# A helical minibinder against a Pasteurella tyrosine phosphatase

The target was a protein-tyrosine-phosphatase from Pasteurella, or possibly one domain of it. The site lay on a surface of helices, strands and loops that included both ends of the chain. All structures and binding effects described here were computed, and none was measured.

Target sequence: MFENILVVCMGNICRSPVGEKLLQYYFPEKKIISAGIVVEESGLVGKTADPKMIQIAKQSNLDISSHLAQQVTTIHCNQAELILVMDKGQIELVHQLCPASIGKVMLFGHWLIPQLEIPDPYKKDISIYDSVYKKLELAAYHWKQKL

Starting binder, 94 residues: SERIREYIRRIQKAETVEDLYKLYKEFIKEDDDGEDEDIFQIAAMLLNIREKKREHGSSYVEEFLELMEEKIEKVEDEEARRELEEILERIERE

Predicted starting complex, target first:
């Protein structure tokens, strides 16, 4: 059973906090957390989610305002039974950072046809944030039906 | 492809995280058609499920196996799909 799920993106301020909260909403009994691949090197440790994404999520009654960005660690990867990433490039990066993640990593958009890669909205127009949010929402809904 | 089927078999023989990582590094050095990477990940997931079953018993992995069945069903490479299905069935029997 997938009791521990880790949602990963690059900065842990736009995509993975949304993915985390959406899945946690669908699976209140599971332990679902999020982290980022480059959070430490980007100076993002402890930062809140991106204000534009907080705004977009709130319009859909999803509260991510309490989220604090964290760096993905080997402890996170060891504890997770499933690791969900935003694009195929992140699969390779997660494996390199955390070799124990091999065999645990799937795309957040895995169940869509074709499989959906979710682009980084950071520093782009609000319309891009909305598009990314809708992709995350659709992908999370499909996970609800599989888990 | 014959290349990915060779990796499926080598992955199933891996005994440590280090073994898997060496196979992964070797695998990614060459271009692939995209599906071969997905097949590699499925084979590695099956190895992890087998270890989890050995540690925690059959009921712990039941839903995990159902998810893997659905992933394998979508594999287009028929020979690789059949090898993955055989591995899944073996895990269920063990």
């Amino acid at each position: 059973m997938f009791e521990n799920i880790l949602v990963v993106c690059m900065g842990n301020i736009c995509r993975s906090p949304v993915g985390e909260k959406l899945l946690q909403y669908y699976f209140p009994e599971k332990k679902i957390i999020s982290a980022g691949i480059v959070v430490e090197e980007s100076g993002l440790v402890g930062k809140t989610a991106d204000p534009k994404m907080i705004q977009i999520a709130k319009q859909s009654n999803l509260d991510i305002s309490s989220h604090l960005a964290q760096q993905v660690t080997t402890i996170h990867c060891n504890q997770a039974e499933l690791i969900l990433v935003m694009d195929k490039g992140q699969i390779e990066l997660v494996h390199q950072l955390c070799p124990a993640s091999i065999g645990k990593v799937m795309l957040f958009g895995h169940w869509l046809i074709p499989q959906l890669e979710i682009p980084d909205p950071y520093k782009k127009d609000i319309s891009i944030y909305d598009s990314v949010y809708k992709k995350l929402e659709l992908a999370a809904y499909h996970w609800k039906q599989k888990l | 492809s014959e290349r990915i089927r060779e990796y499926i078999r080598r992955i199933q023989k891996a005994e440590t995280v280090e073994d898997l990582y060496k196979l992964y590094k070797e695998f990614i050095k060459e271009d692939d058609d995209g599906e071969d990477e997905d097949i590699f990940q499925i084979a590695a997931m099956l190895l992890n499920i087998r270890e989890k079953k050995r540690e925690h018993g059959s009921s712990y992995v039941e839903e995990f196996l159902e998810l893997m069945e659905e992933k394998i069903e979508k594999v287009e490479d028929e020979e690789a799909r059949r090898e993955l299905e055989e591995i899944l069935e073996r895990i269920e029997r063990e």

Helix 2 of the binder rested on the target's Pro99, Ala100, Ile102 and His95. Helix 3 crossed target Ile102, Gly103 and Met106, with binder Asn48 hydrogen bonding to the backbone of Ile102 and Gly103. Helix 4 ran from the target's Met1, Phe2 and Glu81 to its His110, Trp111 and Lys146.

All mutations were in the binder. Each variant was built on, and compared with, the best design up to that point, called the working design.

## Helix 4 at the margins of the site

The first variant changed Tyr60 to Ser and Lys71 to Arg. Tyr60 had packed against and hydrogen bonded to target Glu81, and made a backbone hydrogen bond with target Met1. Lys71 had rested on target His110. Predicted affinity was essentially unchanged, and the starting design was retained. Ser60 only grazed Met1, Arg71 lay on target Met106 and Trp111, and binder Tyr24 lost its hydrogen bond to target His95. Gains and losses may have cancelled.

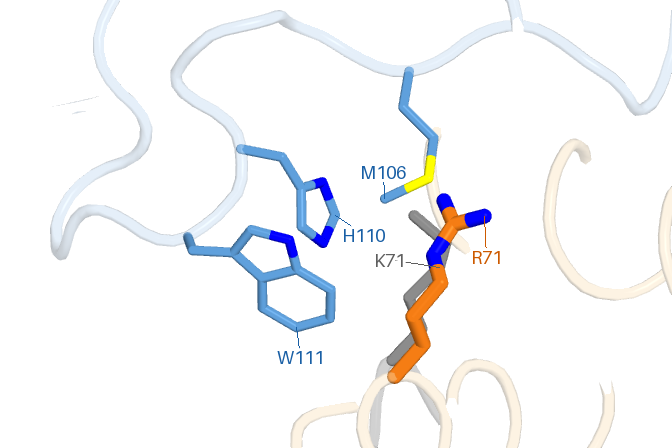
Lys71 to Arg near target Met106, His110 and Trp111, with the old side chain gray, the new one orange and target residues blue. Only one of the repeated predictions is pictured each time, with dashes for its possible hydrogen bonds; some don't hold up in repeat predictions, and the text doesn't count them.

## Helices 2 and 3 and the flanking contacts

Next came Glu37 to Ala, Gln41 to Tyr and Asn48 to Gly. Glu37 had no stable partner, Gln41 brushed target Ile91, His95 and Gly103, and Asn48 held the target's backbone. The variant ranked far lower, and no reliable complex was predicted. Glycine removes the hydrogen-bonding amide and tends to destabilize helices, making it a plausible culprit, though the other mutations could have contributed.

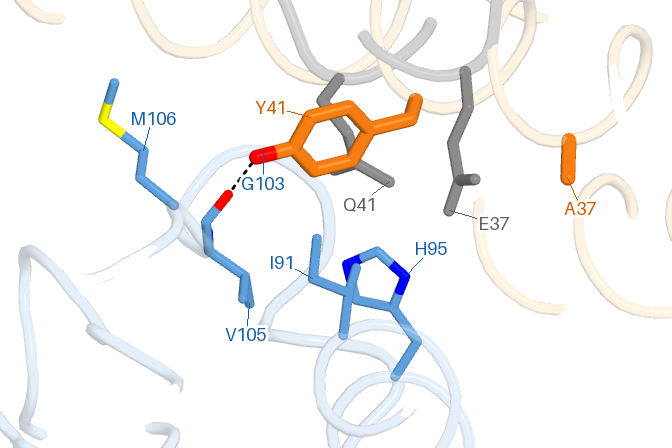
Gln41 to Tyr and Glu37 to Ala, with target Ile91, His95, Gly103 and Met106.

Glu37 to Val was paired with Glu70 to Met. Glu37 stood clear of the target, whereas Glu70 packed on target Trp111 and formed a salt bridge with Lys146. This pair underperformed badly in silico, leaving the binder's placement uncertain. Methionine cannot sustain a salt bridge and valine is a poor helix former, so either might have been responsible.

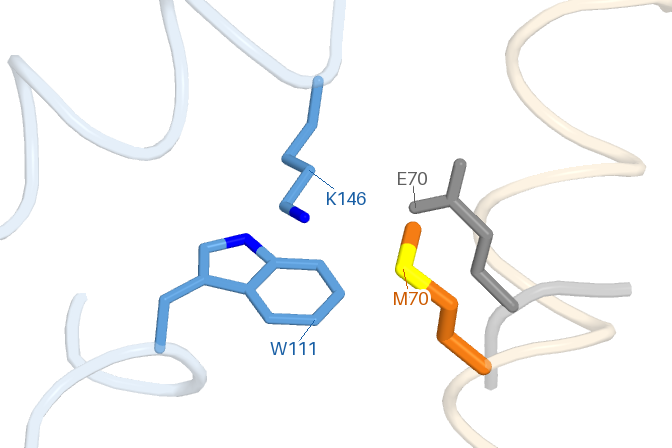
Glu70 to Met beside target Trp111 and Lys146.

Another variant combined Val17 to Leu, Tyr24 to Gln and Lys52 to Arg. Val17 had sat on target Pro99 and Ala100, Tyr24 had hydrogen bonded to His95 and packed on it and Ile102, and Lys52 had just reached Glu81. Predicted affinity fell steeply, with no trustworthy binding mode. Losing the aromatic ring may have uncovered target Ile102, but that mutation was not isolated.

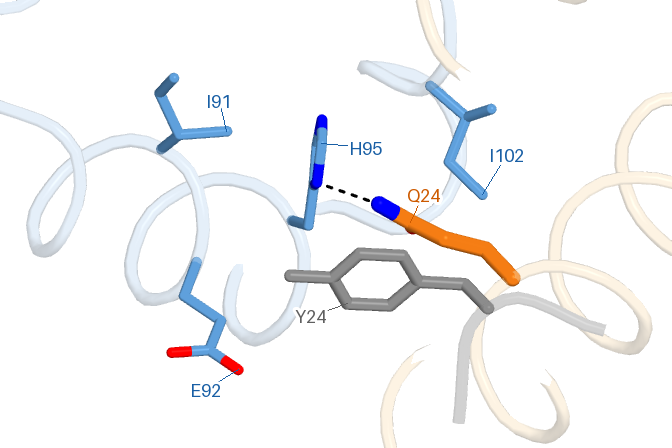
Tyr24 to Gln near target Ile91, Glu92, His95 and Ile102.

Lys52 to Met was then tested alone, at a position that only skimmed target Glu81. It ranked far lower and yielded no dependable arrangement of the two chains. So faint a contact hardly explained the result. Since methionine resembles lysine in length but is neutral, a positive charge near Glu81 probably mattered more than the starting structure suggested.

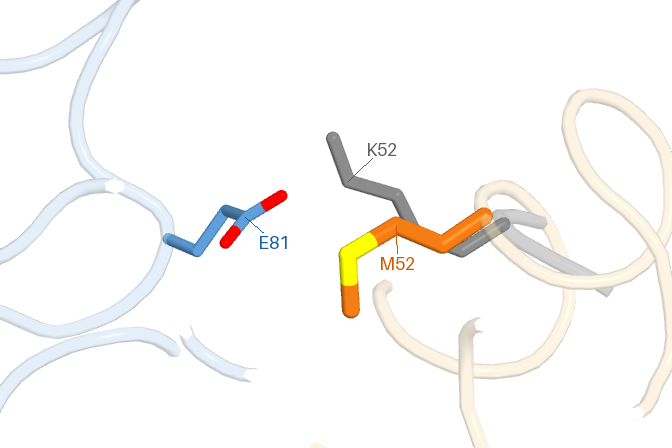
Lys52 to Met opposite target Glu81.

Ile28 to Pro, Gln41 to Phe and Phe64 to His followed together. Ile28 had lightly touched target Glu92, Gln41 had been close to Ile91, His95 and Gly103, and Phe64 had packed on target Phe2. The variant underperformed heavily in silico, without a convincing complex. Proline could have disrupted helix 2, phenylalanine could have crowded position 41, and histidine is a more polar partner for Phe2.

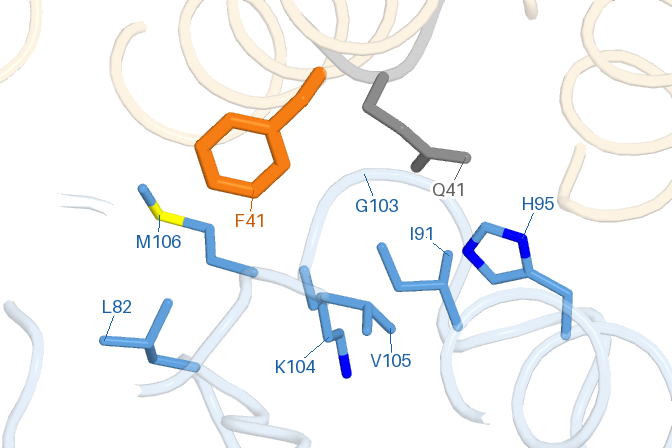
Gln41 to Phe among target Ile91, His95, Gly103 and Met106.

## Helix 4 and the ends of the target chain

Ser59 to Glu was combined with Glu63 to Gln. Ser59 had no lasting contact, and Glu63 lay against target Met1. Predicted affinity rose, and this became the working design. Glu59 remained free, while Gln63 packed on the target's last residue, Leu147, and hydrogen bonded to its backbone. An amide can donate a hydrogen bond where a carboxylate cannot, and would avoid repulsion from the chain's acidic end. That pointed to Gln63, although the pair was not separated.

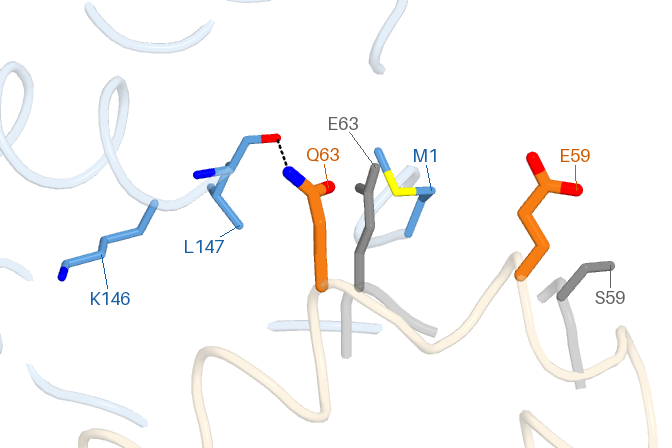
Glu63 to Gln and Ser59 to Glu, with target Met1, Lys146 and Leu147.

The next mutations were Leu67 to Ile and Lys74 to Glu. Leu67 had packed on target Phe2 and Trp111, and Lys74 had grazed His110 and Trp111. The variant ranked lower and was set aside. Ile67 kept both aromatic partners and added target Lys146, while Glu74 merely approached His110 and Gln115. These contacts offered no clear reason for the decline.

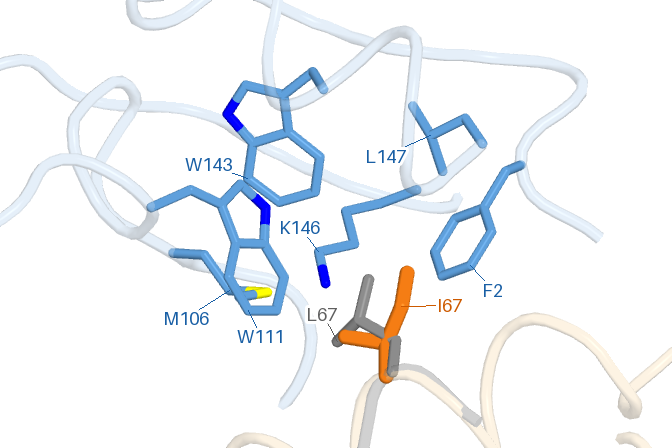
Leu67 to Ile near target Phe2, Trp111 and Lys146.

Phe64 to Leu, made alone, replaced a ring that packed on target Met1 and Phe2. Predicted affinity fell sharply. Leu64 kept Phe2 but no longer reached Met1, suggesting that in this setting the smaller side chain left the target's N-terminus poorly covered.

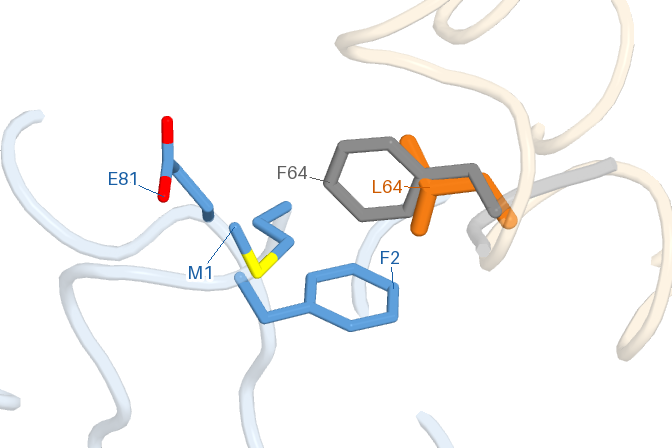
Phe64 to Leu with target Met1, Phe2 and Glu81.

## Target Glu81 and the Pro99 patch

Glu37 to Lys was tried with Lys52 to Met. Glu37 still had no steady partner, but in the working design Lys52 packed against target Glu81 and formed a salt bridge with it. The pair ranked far lower. Lys37 found a salt bridge with target Glu92, yet Met52 lost hold of the target and binder Ala44 came off Ile102. Together with the earlier single mutation, this implied that a new ion pair elsewhere did not replace the charge at position 52.

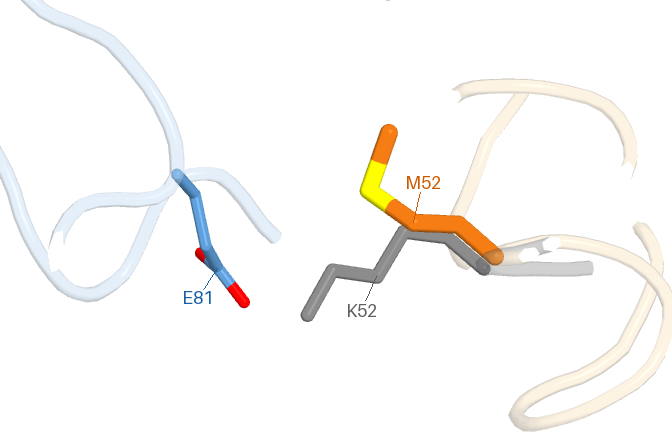
Lys52 to Met facing target Glu81.

Val17 to Ile came with Asp38 to Glu. Val17 rested on target Pro99 and Ala100, and Asp38 made no regular contact. In silico, the variant underperformed the working design. Ile17 touched the same residues as valine, and Glu38 barely reached target His110 and Gln115. The extra bulk apparently bought little, but the contacts did not account for the loss.

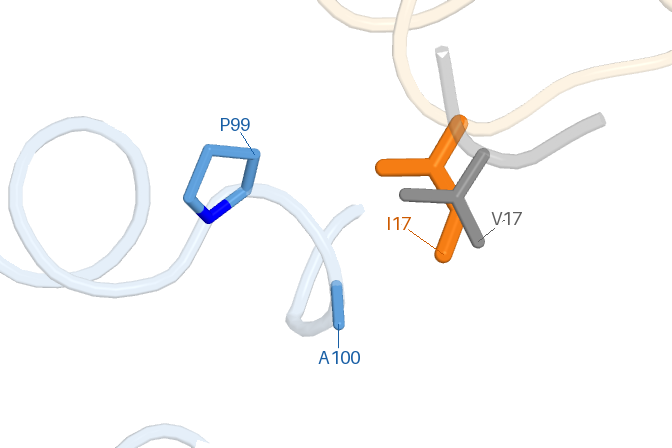
Val17 to Ile against target Pro99 and Ala100.

## The surface around target Met106

Met45 to Phe was joined with Lys74 to Glu. Met45 had packed on target Gly103 and Met106, and Lys74 had brushed His110 and Trp111. This variant ranked higher, and both mutations were carried forward. Phe45 kept methionine's partners and added target Lys104, while Glu74 hydrogen bonded to His110. A flat ring may suit the backbone left exposed by a glycine. Glu74 had also appeared in a lower-ranking variant, which hinted at Phe45 as the source of the gain without proving it.

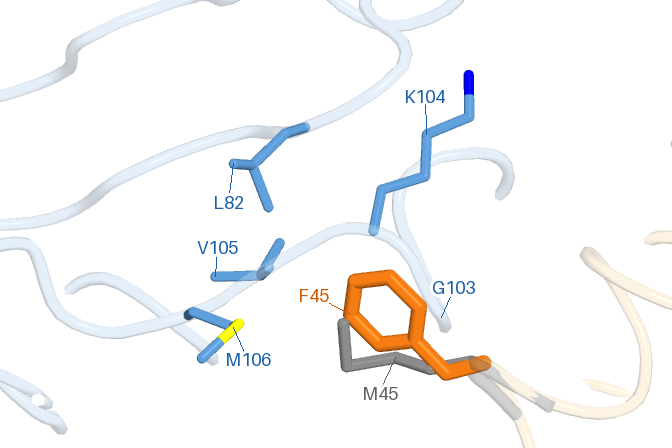
Met45 to Phe over target Gly103, Lys104 and Met106.

Ile28 to Met, Leu67 to Ile and Lys71 to Leu were introduced together. Ile28 had packed on target Glu92, Leu67 on Phe2, Met106, Trp111 and Trp143, and Lys71 on Met106 and His110. The variant outperformed the working design in silico and replaced it. Met28 only grazed Glu92, Ile67 lost Trp143, and Leu71 kept lysine's partners. Binder Asp38 also gained a salt bridge with target Lys88. Leucine may have covered Met106 without the cost of partly burying a charge, though no mutation could be credited individually.

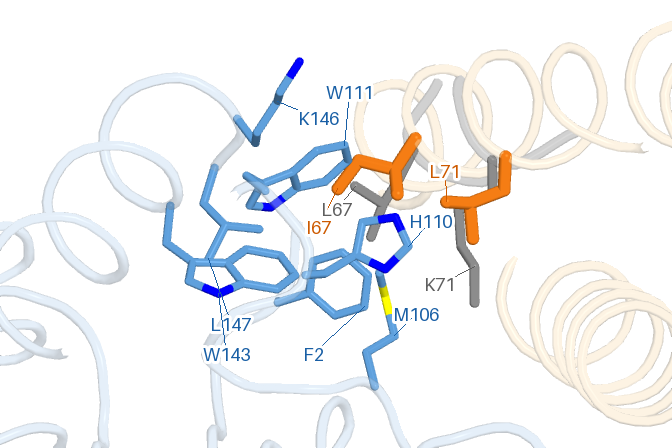
Leu67 to Ile and Lys71 to Leu near target Phe2, Met106, His110 and Trp111.

Leu71 to Phe then enlarged the side chain lying on target Met106 and His110. Predicted affinity fell, so leucine stayed. Phe71 retained both partners and reached target Trp111 as well. The wider contact did not explain the outcome; perhaps the rigid ring fitted less comfortably.

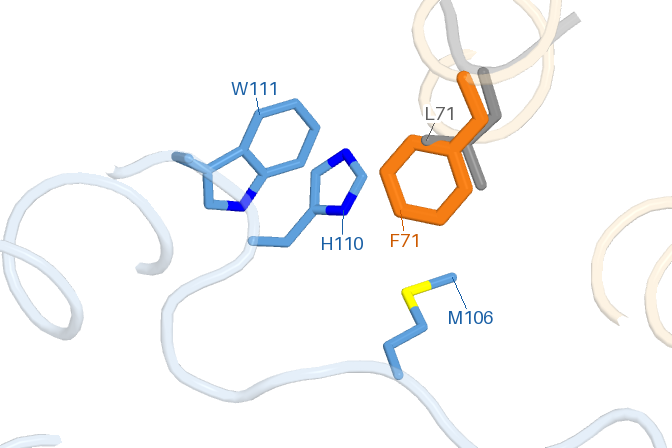
Leu71 to Phe beside target Met106, His110 and Trp111.

## Target Phe2 and its neighbors

Phe64 to Leu was tested again, with Phe64 now packing only on target Phe2. The variant ranked higher and became the working design. Leu64 touched both Phe2 and target Glu81, and binder Glu59 and Tyr60 gained backbone hydrogen bonds with target Met1 and Phe2, respectively. The same mutation had ranked far lower before nearby positions 45, 67 and 71 changed. With the ring no longer covering Met1, a smaller residue may have let the target's N-terminus settle against the binder.

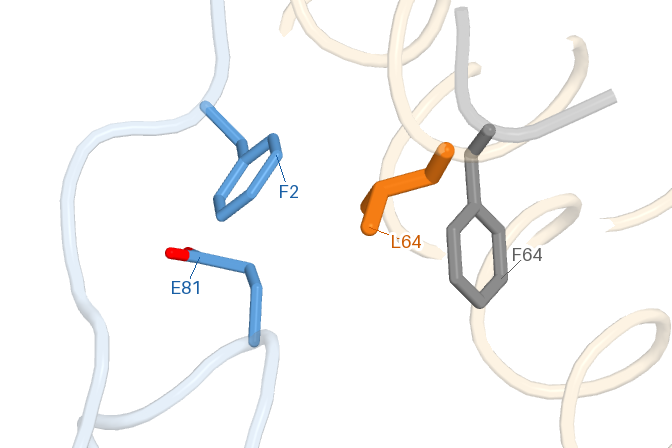
Phe64 to Leu between target Phe2 and Glu81.

Glu59 to Ile was paired with Ile67 to Trp. Glu59 had made the backbone hydrogen bond with target Met1, and Ile67 had packed on Met106 and Leu147. Predicted affinity dropped greatly. Ile59 lost contact, while Trp67 spread over target Phe2, Met106, Trp111 and Trp143. Elsewhere, binder Phe45 left target Leu82, Lys52 stopped packing on Glu81, and Tyr24 left Ile102. The large indole may have wedged the surfaces apart, although Ile59 could have shared the blame.

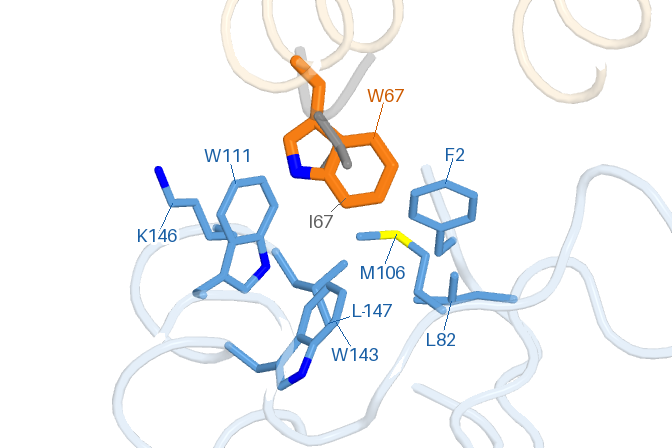
Ile67 to Trp among target Phe2, Met106, Trp111 and Trp143.

Phe45 to Gln, Gln63 to Ala and Leu64 to His were made together. Phe45 had covered target Leu82, Gly103, Lys104 and Met106. Gln63 had packed on target Met1, Phe2 and Leu147 and hydrogen bonded to Lys30 and the Leu147 backbone, and Leu64 had touched Phe2 and Glu81. The variant ranked far lower. Gln45 retained only Gly103, Ala63 just grazed target Lys146, and His64 lay on Met1 and Phe2. The combined loss of nonpolar packing and hydrogen bonds was the likely cause.

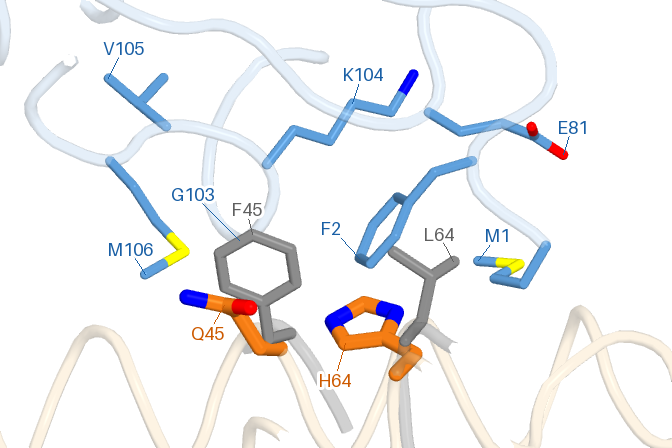
Phe45 to Gln and Leu64 to His, with target Met1, Phe2, Glu81, Gly103 and Met106.

## The interface as a whole

The best design carried Met28, Phe45, Glu59, Gln63, Leu64, Ile67, Leu71 and Glu74. It ranked far higher than the starting design, and its interface was predicted with confidence.

Final sequence: SERIREYIRRIQKAETVEDLYKLYKEFMKEDDDGEDEDIFQIAAFLLNIREKKREHGSEYVEQLLEIMEELIEEVEDEEARRELEEILERIERE

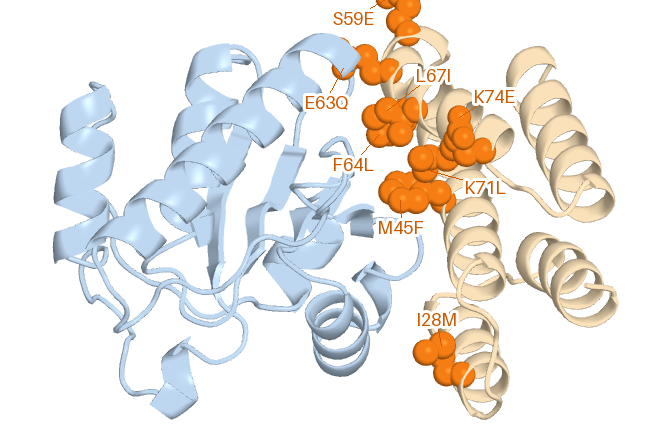
The final complex, with the target pale blue, the binder pale orange and side chains that differ from the start as orange spheres.

The predictions favored a nonpolar center: an aromatic ring at binder position 45 over target Gly103 and Met106, and medium-sized aliphatic residues at 67 and 71. Leucine at 64, against target Phe2, was favored only after its surroundings had changed. Binder Val17, Leu20, Tyr21, Tyr24 and Ala44 covered the patch around target Pro99 and Ile102.

Around this center, the predictions favored matched polar groups. The clearest case was Lys52 opposite target Glu81. The best design also placed binder amides at 41, 48 and 63, against target His95, the Ile102–Gly103 backbone and the chain's C-terminus, respectively, with Tyr60 at the target's N-terminus and Glu70 opposite Lys146. The evidence for these came from contacts and combined mutations.

The predictions argued against methionine at 52 and phenylalanine at 71. Less directly, they disfavored tryptophan at 67, aromatic rings at 41, histidine at 64, and proline or glycine in the contacting helices. Touching more target residues did not by itself raise predicted affinity, and a side chain's value could depend on its neighbors.